# Designing a minibinder for a Bacteroidota cytokinin riboside 5'-monophosphate phosphoribohydrolase

Target sequence: MRLNSLKISDIMKQESQKIFFEAKRDLSDEIRDSFKIMADLWEGIAAFQEINNCVTVYGSARFQEGHKYYELARAMGKKLAENGFTVMTGGGPGVMEAANRGAKEGGGTSLGCNIVLPFEQKPNPYVDKMVEFDFFFTRKTILRKNSLAYVLMPGGLGTMDEIFEVLTLVQTKKLPHRPIVCLGKNYWEKLSNFIRDTMIQEGTISEEDLSLMLLTDNTDEAVEYIKSHIIKKT

Starting binder sequence: SGDTEEEKAERKRERDAKLLPLLAEGMAYNQNTVRLLQENKGDGKKRLELIQAQIAATYGHMALHDQIVEEAK

A model of the two together, with the target as the first chain:
């Protein structure tokens, strides 16, 4: 009887992976990873070449079915799909699963950008097309690159990373002005207050830096905001 | 494995001398893909073929890199 059937190939894969951000690395490892980064980016570009009207939904991997934020993300995904938007997520569980599931329930296309590595998120079953990435930063790039708008559901540090990177890219004109909708007013209230009552007042950002953000609990309001503020390409 | 530290260092230098031109080849290939994409605007089928060729070339460069590293052991 075999109760711990850990395959040798799985162990060898874990042991062969190298830490990209290690301070000193052999030159051969740097060159190898440069090719892998290029491959990640071209794979993502090729897979999503024909995608239009896409909205990316970010949020916690930890909320399960029945949780209010899971069901809010599911409702948002459905509303986006019913309004002709393709829904993209990180392809994992929680909010990502809920949004992908909602997109399918609304009759729309559901996309995912997942990570391959050993601290793995399990892929959710509601994705029509999944691309897997070797690096978090290439995954983040493709998630952001192909969408006309962003929906931010409650989440942890990974979600905060995405919101502040998008805002920084808009502020520095490295990303077009695209609408950003934060769903879950109660969750976001204290962060919103810090941004307005501290960051703007101290002059580290301006009112204009926040001009494309909406905070709401209403999925109809969210979709109408997105529709009224997106800039479509010819 | 049973080699001196000097012999290991020489094999790494020889390995790296082969890997650096390979990286340069990969960059040149990518630049040519960009040029060809600019020359084929509006032809979606050709553009997809060019991107797929770029992906294949990148994996080919990775495979040759791995072969050079293995041969240097």
């Amino acid at each position: 009887m075999r109760l711990n059937s850990l395959k040798i190939s799985d162990i060898m894969k874990q042991e062969s992976q190298k830490i990209f951000f290690e301070a000193k690395r052999d030159l051969s490892d740097e060159i190898r990873d440069s090719f892998k980064i290029m491959a990640d980016l071209w794979e993502g570009i090729a897979a999503f070449q024909e995608i239009n009207n896409c909205v990316t939904v970010y949020g916690s991997a930890r909320f399960q079915e029945g949780h209010k934020y899971y069901e809010l993300a599911r409702a948002m995904g459905k509303k986006l799909a019913e309004n002709g938007f393709t829904v993209m997520t990180g392809g994992g569980p929680g909010v990502m699963e809920a949004a992908n599931r909602g997109a399918k329930e609304g009759g729309g296309t559901s996309l995912g950008c997942n990570i391959v590595l050993p601290f793995e998120q399990k892929p959710n079953p509601y994705v029509d097309k999944m691309v897997e990435f070797d690096f978090f930063f290439t995954r983040k790039t493709i998630l952001r690159k192909n969408s006309l708008a962003y929906v931010l559901m409650p989440g942890g540090l990974g979600t905060m990373d995405e919101i502040f990177e998008v805002l920084t890219l808009v502020q520095t004109k490295k990303l077009p002005h695209r609408p950003i909708v934060c769903l879950g007013k109660n969750y976001w209230e204290k962060l919103s207050n810090f941004i307005r009552d501290t960051m703007i007042q101290e002059g580290t950002i301006s009112e204009e830096d926040l001009s494309l953000m909406l905070l709401t609990d209403n999925t109809d309001e969210a979709v109408e905001y997105i529709k009224s503020h997106i800039i479509k390409k010819t | 494995s049973g080699d001196t530290e000097e012999e290991k260092a020489e094999r790494k230098r020889e390995r790296d001398a082969k890997l650096l031109p390979l990286l340069a080849e990969g960059m040149a290939y990518n630049q040519n893909t960009v040029r060809l994409l600019q020359e084929n605007k509006g032809d979606g089928k050709k553009r997809l073929e060019l991107i797929q060729a770029q992906i294949a070339a990148t994996y080919g460069h990775m495979a040759l890199h791995d072969q050079i590293v293995e041969e240097a052991k």

Every structure and every effect on binding described here comes from computation, not from experiment.

## Variant 1: Y59F

Q: The starting binder cannot be placed reliably on the target, so the contacts of its Tyr59, in helix 2, are unknown. What does removing the hydroxyl with Y59F do?

A: The variant is predicted to bind worse. Its placement is also uncertain, so contacts cannot explain why. The starting design remains the current lead.

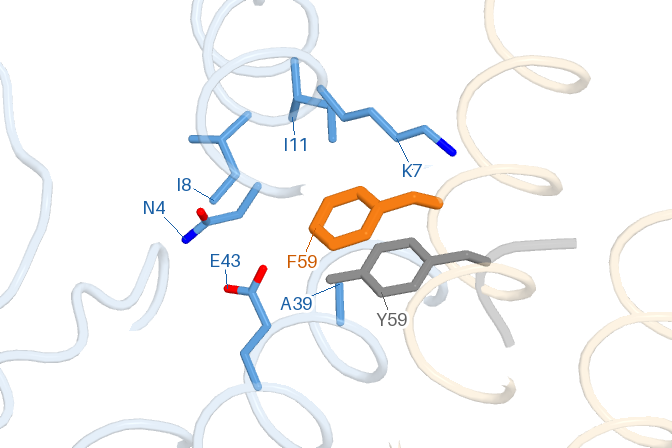
Y59F near target Ala39 and Glu43, with the old side chain gray, the new one orange and target residues blue. Each close-up shows one of several predicted models, with close polar atoms joined by dashes; the text counts only contacts that most of the models share.

## Variant 2: D16S

Q: Binder Asp16, in helix 1, also has no dependable contacts. How does a small, neutral serine fare there?

A: It scores below the current lead and is dropped. The docking stays too uncertain to suggest a reason.

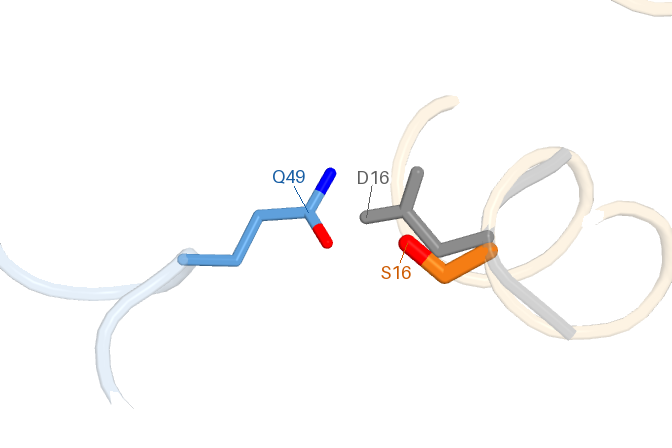
D16S and target Gln49, with the old binder laid onto the new pose.

## Variant 3: H65L

Q: Binder His65 lies late in helix 2, its partners still unknown. What follows from making it leucine?

A: The variant comes out far ahead in the prediction and becomes the current lead. The binder now docks in a credible position, with Leu65 against target Ile31 and Arg32. A nonpolar side chain probably suits the isoleucine and the arginine's hydrocarbon stem better than a polar ring does.

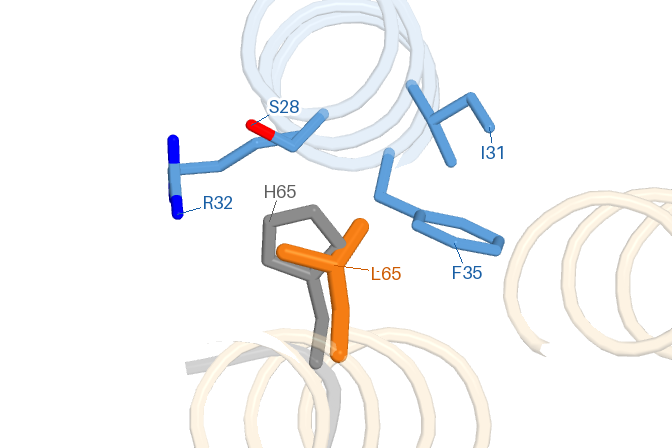
H65L with target Ser28, Ile31, Arg32 and Phe35.

## Variant 4: N30E and T58I

Q: In binder helix 1, Asn30 touches target Met38 and hydrogen-bonds to Trp42. In helix 2, Thr58 meets target Phe35, Met38 and Ala39. How do glutamate at 30 and isoleucine at 58 do together?

A: They give a better predicted binder, and both are carried forward. Glu30 and Ile58 keep the old contacts, and each now also rests against target Trp42, while binder Tyr59 loses touch with target Ala39. Fuller coverage of the tryptophan may explain the gain, though neither edit can be credited alone.

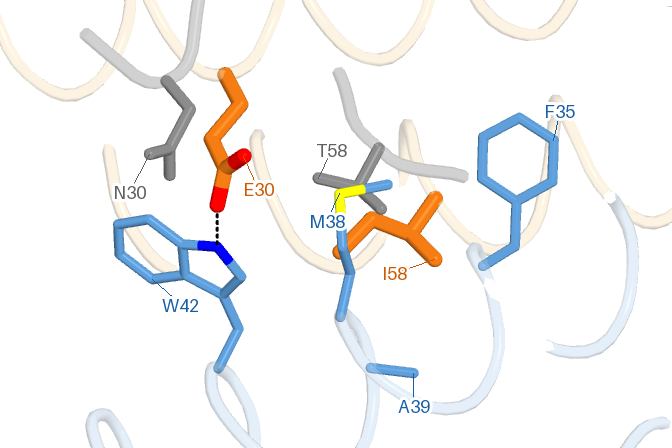
T58I and N30E with target Phe35, Met38, Ala39 and Trp42.

## Variant 5: L65Q

Q: In the current lead, binder Leu65 sits against target Ile31, Arg32 and Phe35. What happens with a polar glutamine in its place?

A: Predicted binding is far worse, so leucine stays. Gln65 still touches Arg32 and hydrogen-bonds to the backbone of target Ser28, but gives up Ile31 and Phe35. Binder Tyr59 regains target Ala39. Taken with the histidine result, this suggests that position 65 needs hydrophobic contact more than a hydrogen bond.

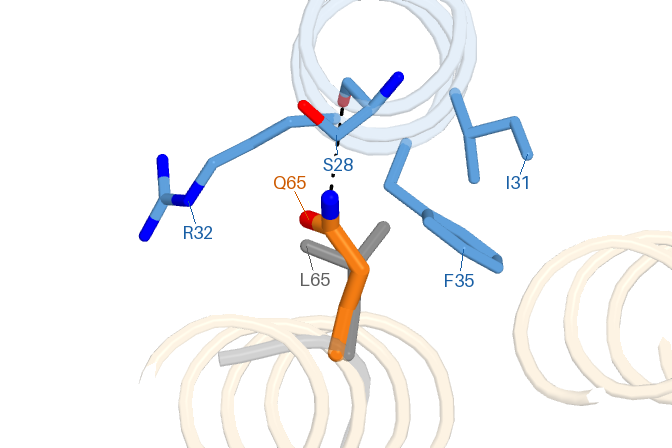
L65Q with target Ser28, Ile31, Arg32 and Phe35.

## Variant 6: L20R, I55L and D66N

Q: Binder Leu20, in helix 1, touches target Leu27. In helix 2, Ile55 meets target Trp42 and Glu43, and Asp66 forms a salt bridge with target Arg32. What do arginine, leucine and asparagine at these respective positions do?

A: The variant comes out about level in the prediction, and the current lead is unchanged. Arg20 and Leu55 keep the same partners, while Asn66 trades the salt bridge for a hydrogen bond. Binder Ile51 gains contact with target Gln49, and Tyr59 with target Ala39. The edits may each matter little, or they may offset one another.

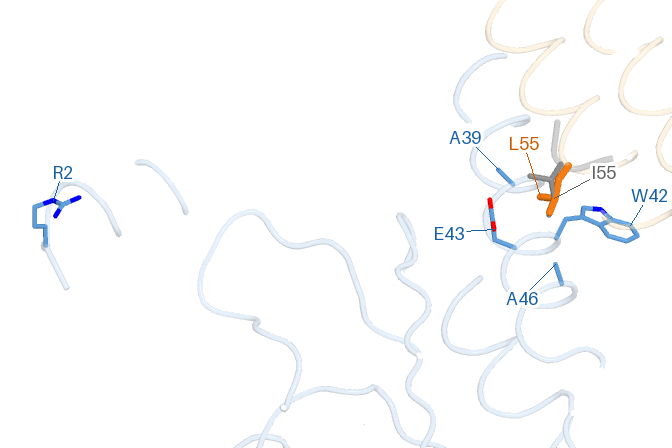
I55L with target Ala39, Trp42, Glu43 and Ala46.

## Variant 7: Y59F

Q: In the current lead, binder Tyr59 hydrogen-bonds to target Glu43. How does phenylalanine fare in this setting?

A: It scores far below the current lead and is discarded. Phe59 touches target Ala39 but has no hydroxyl to offer Glu43. The lost hydrogen bond is the likely cost here.

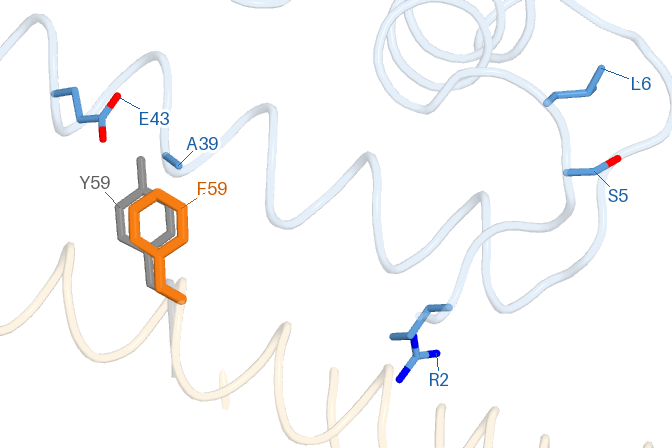
Y59F with target Ala39 and Glu43 among the neighbors.

## Variant 8: M62E

Q: Binder Met62, in helix 2, lies against target Phe35 and Lys36. What is the effect of a negatively charged glutamate?

A: The result is a much poorer predicted binder, so methionine is kept. Glu62 forms a salt bridge with Lys36 but loses Phe35, and binder Tyr59 picks up target Ala39. The charge pair apparently cannot repay the lost hydrophobic contact.

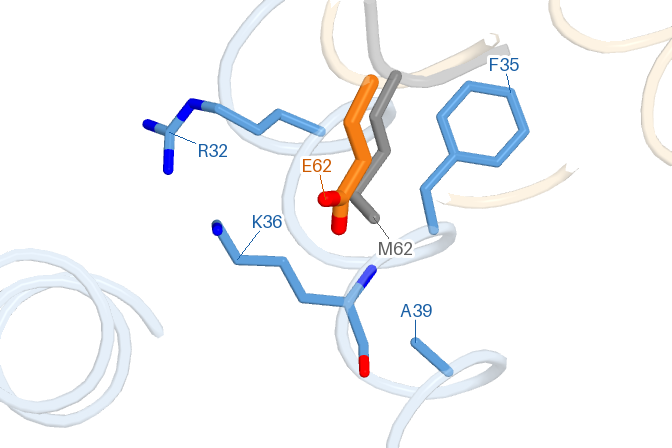
M62E with target Arg32, Phe35, Lys36 and Ala39.

## Variant 9: H61M

Q: Binder His61, in helix 2, also leans on target Phe35. How does methionine compare?

A: It comes out behind in the prediction and is not kept. Met61 still touches Phe35, so the contacts leave the difference unexplained. A flat ring may fit there better than a flexible chain.

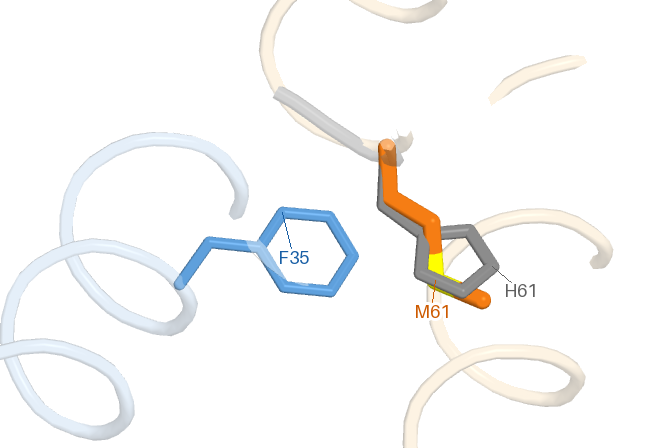
H61M beside target Phe35.

## Variant 10: D66T

Q: Binder Asp66 pairs with the positive charge of target Arg32. What does a neutral threonine do?

A: The variant is predicted to bind far worse, and aspartate stays. Thr66 hydrogen-bonds to Arg32 without a salt bridge. Lost charge may not be the whole reason, since the variant containing Asn66 held level, albeit with other edits. Threonine's branching near the backbone, which is awkward in helices, could contribute.

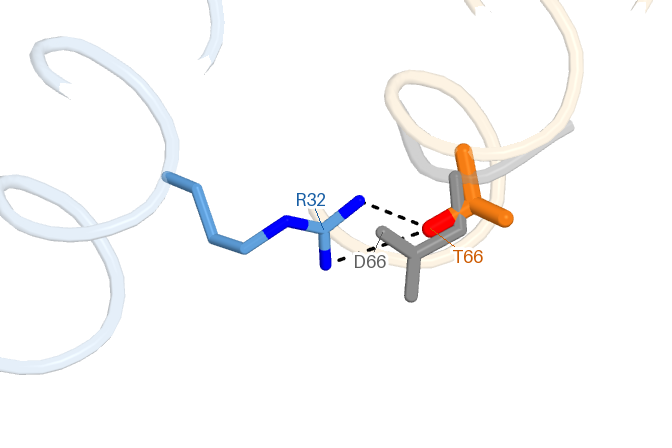
D66T beside target Arg32.

## Variant 11: L48Q

Q: Binder Leu48, in helix 2, only grazes target Gln49. What comes of changing it to glutamine?

A: This variant scores above the current lead and replaces it. Binder Gln48 makes equally faint contact, so no new interaction accounts for the gain. A polar side chain may simply suit this peripheral spot.

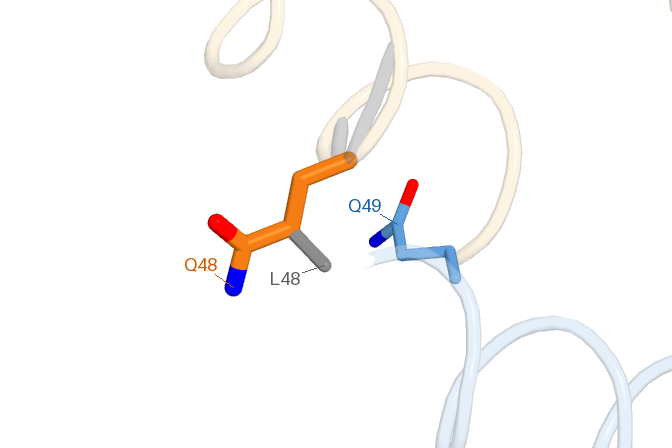
L48Q and target Gln49, with the old binder laid onto the new pose.

## Variant 12: K41P

Q: Binder Lys41, in the loop between the helices, has no lasting contact with the target. How does proline fare there?

A: It makes a poorer predicted binder and is set aside. Pro41 also stays clear of the target. Binder Lys12 gains a salt bridge with target Asp26, while binder Thr33 loses target Trp42. A stiffer loop may shift how the helices sit.

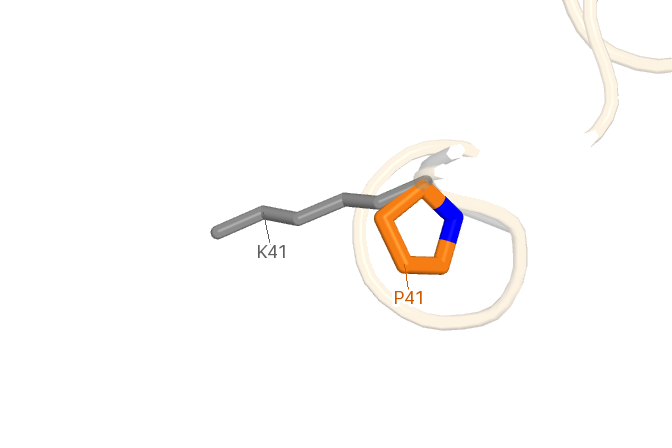
K41P, with the old binder laid onto the new pose and no target residue close enough to draw.

## Variant 13: G2S and K41P

Q: Binder Gly2, in the N-terminal loop, likewise makes no consistent target contact. What if it becomes serine alongside proline at 41?

A: The pair comes out behind the current lead in the prediction, and neither edit is kept. Neither new residue engages the target, and the salt bridge from binder Lys12 to target Asp26 reappears. The contacts do not explain the loss, but proline is the likely suspect, since it also fell behind alone.

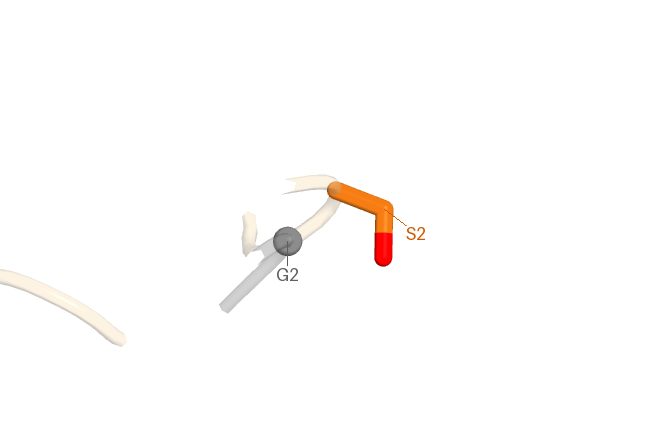
G2S, with no target residue close enough to draw.

## Variant 14: V34I, L37M and I55L

Q: In binder helix 1, Val34 just brushes target Trp42, and Leu37 rests on it. In helix 2, Ile55 meets target Trp42 and Glu43. How do isoleucine at 34, methionine at 37 and leucine at 55 do together?

A: The variant is predicted to bind better and becomes the current lead. Ile34 now sits firmly against Trp42, while Met37 and Leu55 keep their predecessors' partners. A snugger hydrophobic enclosure of the tryptophan is a plausible reason, but the individual contributions cannot be separated.

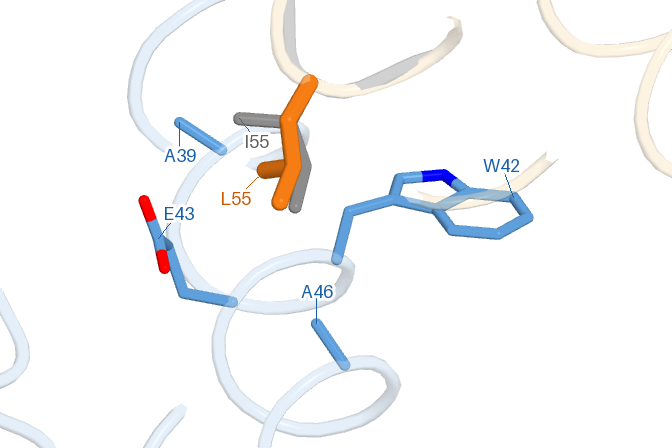
I55L with target Ala39, Trp42, Glu43 and Ala46.

## Variant 15: M62W

Q: Binder Met62 still contacts target Phe35 and Lys36. What does a bulky tryptophan do in its place?

A: It scores below the current lead, so methionine remains. Trp62 keeps both partners and adds target Arg32, but binder Ile58 loses Phe35. The large ring may crowd its neighbor. With the glutamate result, this points to a nonpolar side chain of moderate size.

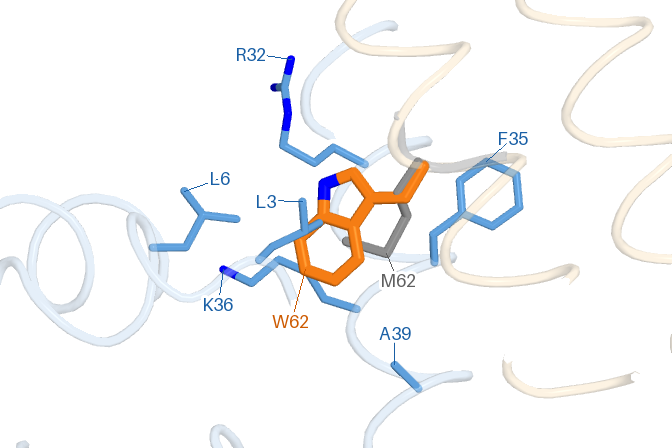
M62W with target Arg32, Phe35, Lys36 and Ala39 among the neighbors.

## Variant 16: L22F

Q: Binder Leu22, in helix 1, touches target Phe35. How does phenylalanine compare?

A: The variant is a poorer predicted binder, and leucine is retained. Phe22 keeps the contact, and binder Leu23 now reaches Phe35 too. The contacts offer no clear cause, although the rigid ring may fit less comfortably.

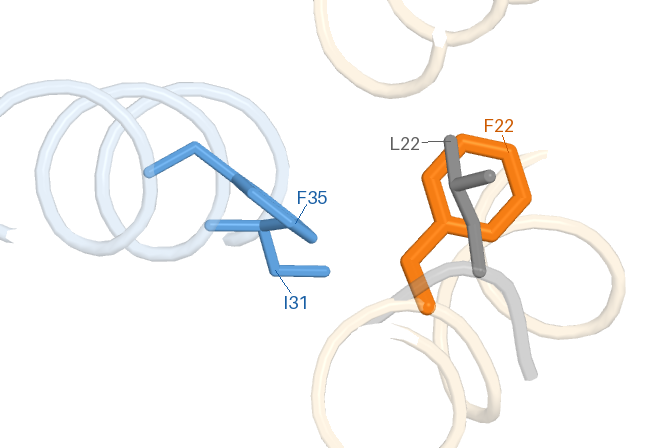
L22F with target Ile31 and Phe35.

## The final design

The best design overall is variant 14, which carries N30E, V34I, L37M, L48Q, I55L, T58I and H65L. It is predicted to bind far better than the starting design, with a confidently modelled interface.

Final binder sequence: SGDTEEEKAERKRERDAKLLPLLAEGMAYEQNTIRLMQENKGDGKKRQELIQAQLAAIYGHMALLDQIVEEAK

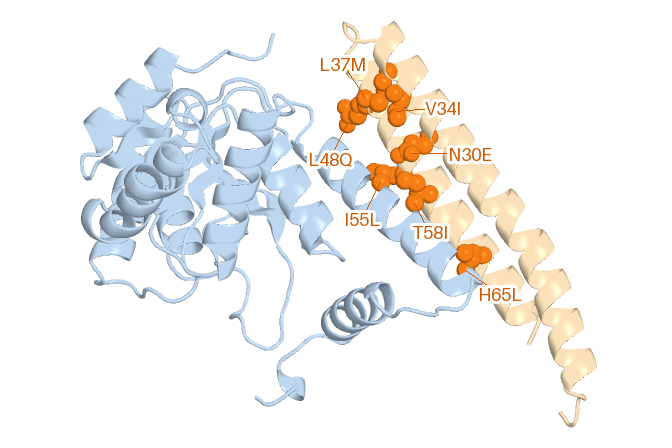
The final complex, with the target pale blue, the binder pale orange and side chains that differ from the start as orange spheres.

## What this target wants from a binder

The predictions favor two helices covering the hydrophobic face of the target helix that runs from Leu27 to Ala46. Around target Ile31 and Phe35, they favor medium-sized nonpolar side chains, above all binder Leu65 and Met62, supported by Leu22 and the ring of His61. Binder Ile58 spans target Phe35 to Trp42. The tryptophan is further enclosed by nonpolar Ile34, Met37, Ile51 and Leu55, and hydrogen-bonded by Glu30.

Among polar residues, the predictions favor binder Tyr59 for its hydroxyl toward target Glu43, Asp66 opposite target Arg32, and glutamine at the peripheral position 48. They disfavor polar replacements at 62 and 65, bulky aromatics at 22 and 62, phenylalanine at 59, methionine at 61, threonine at 66 and proline at loop position 41.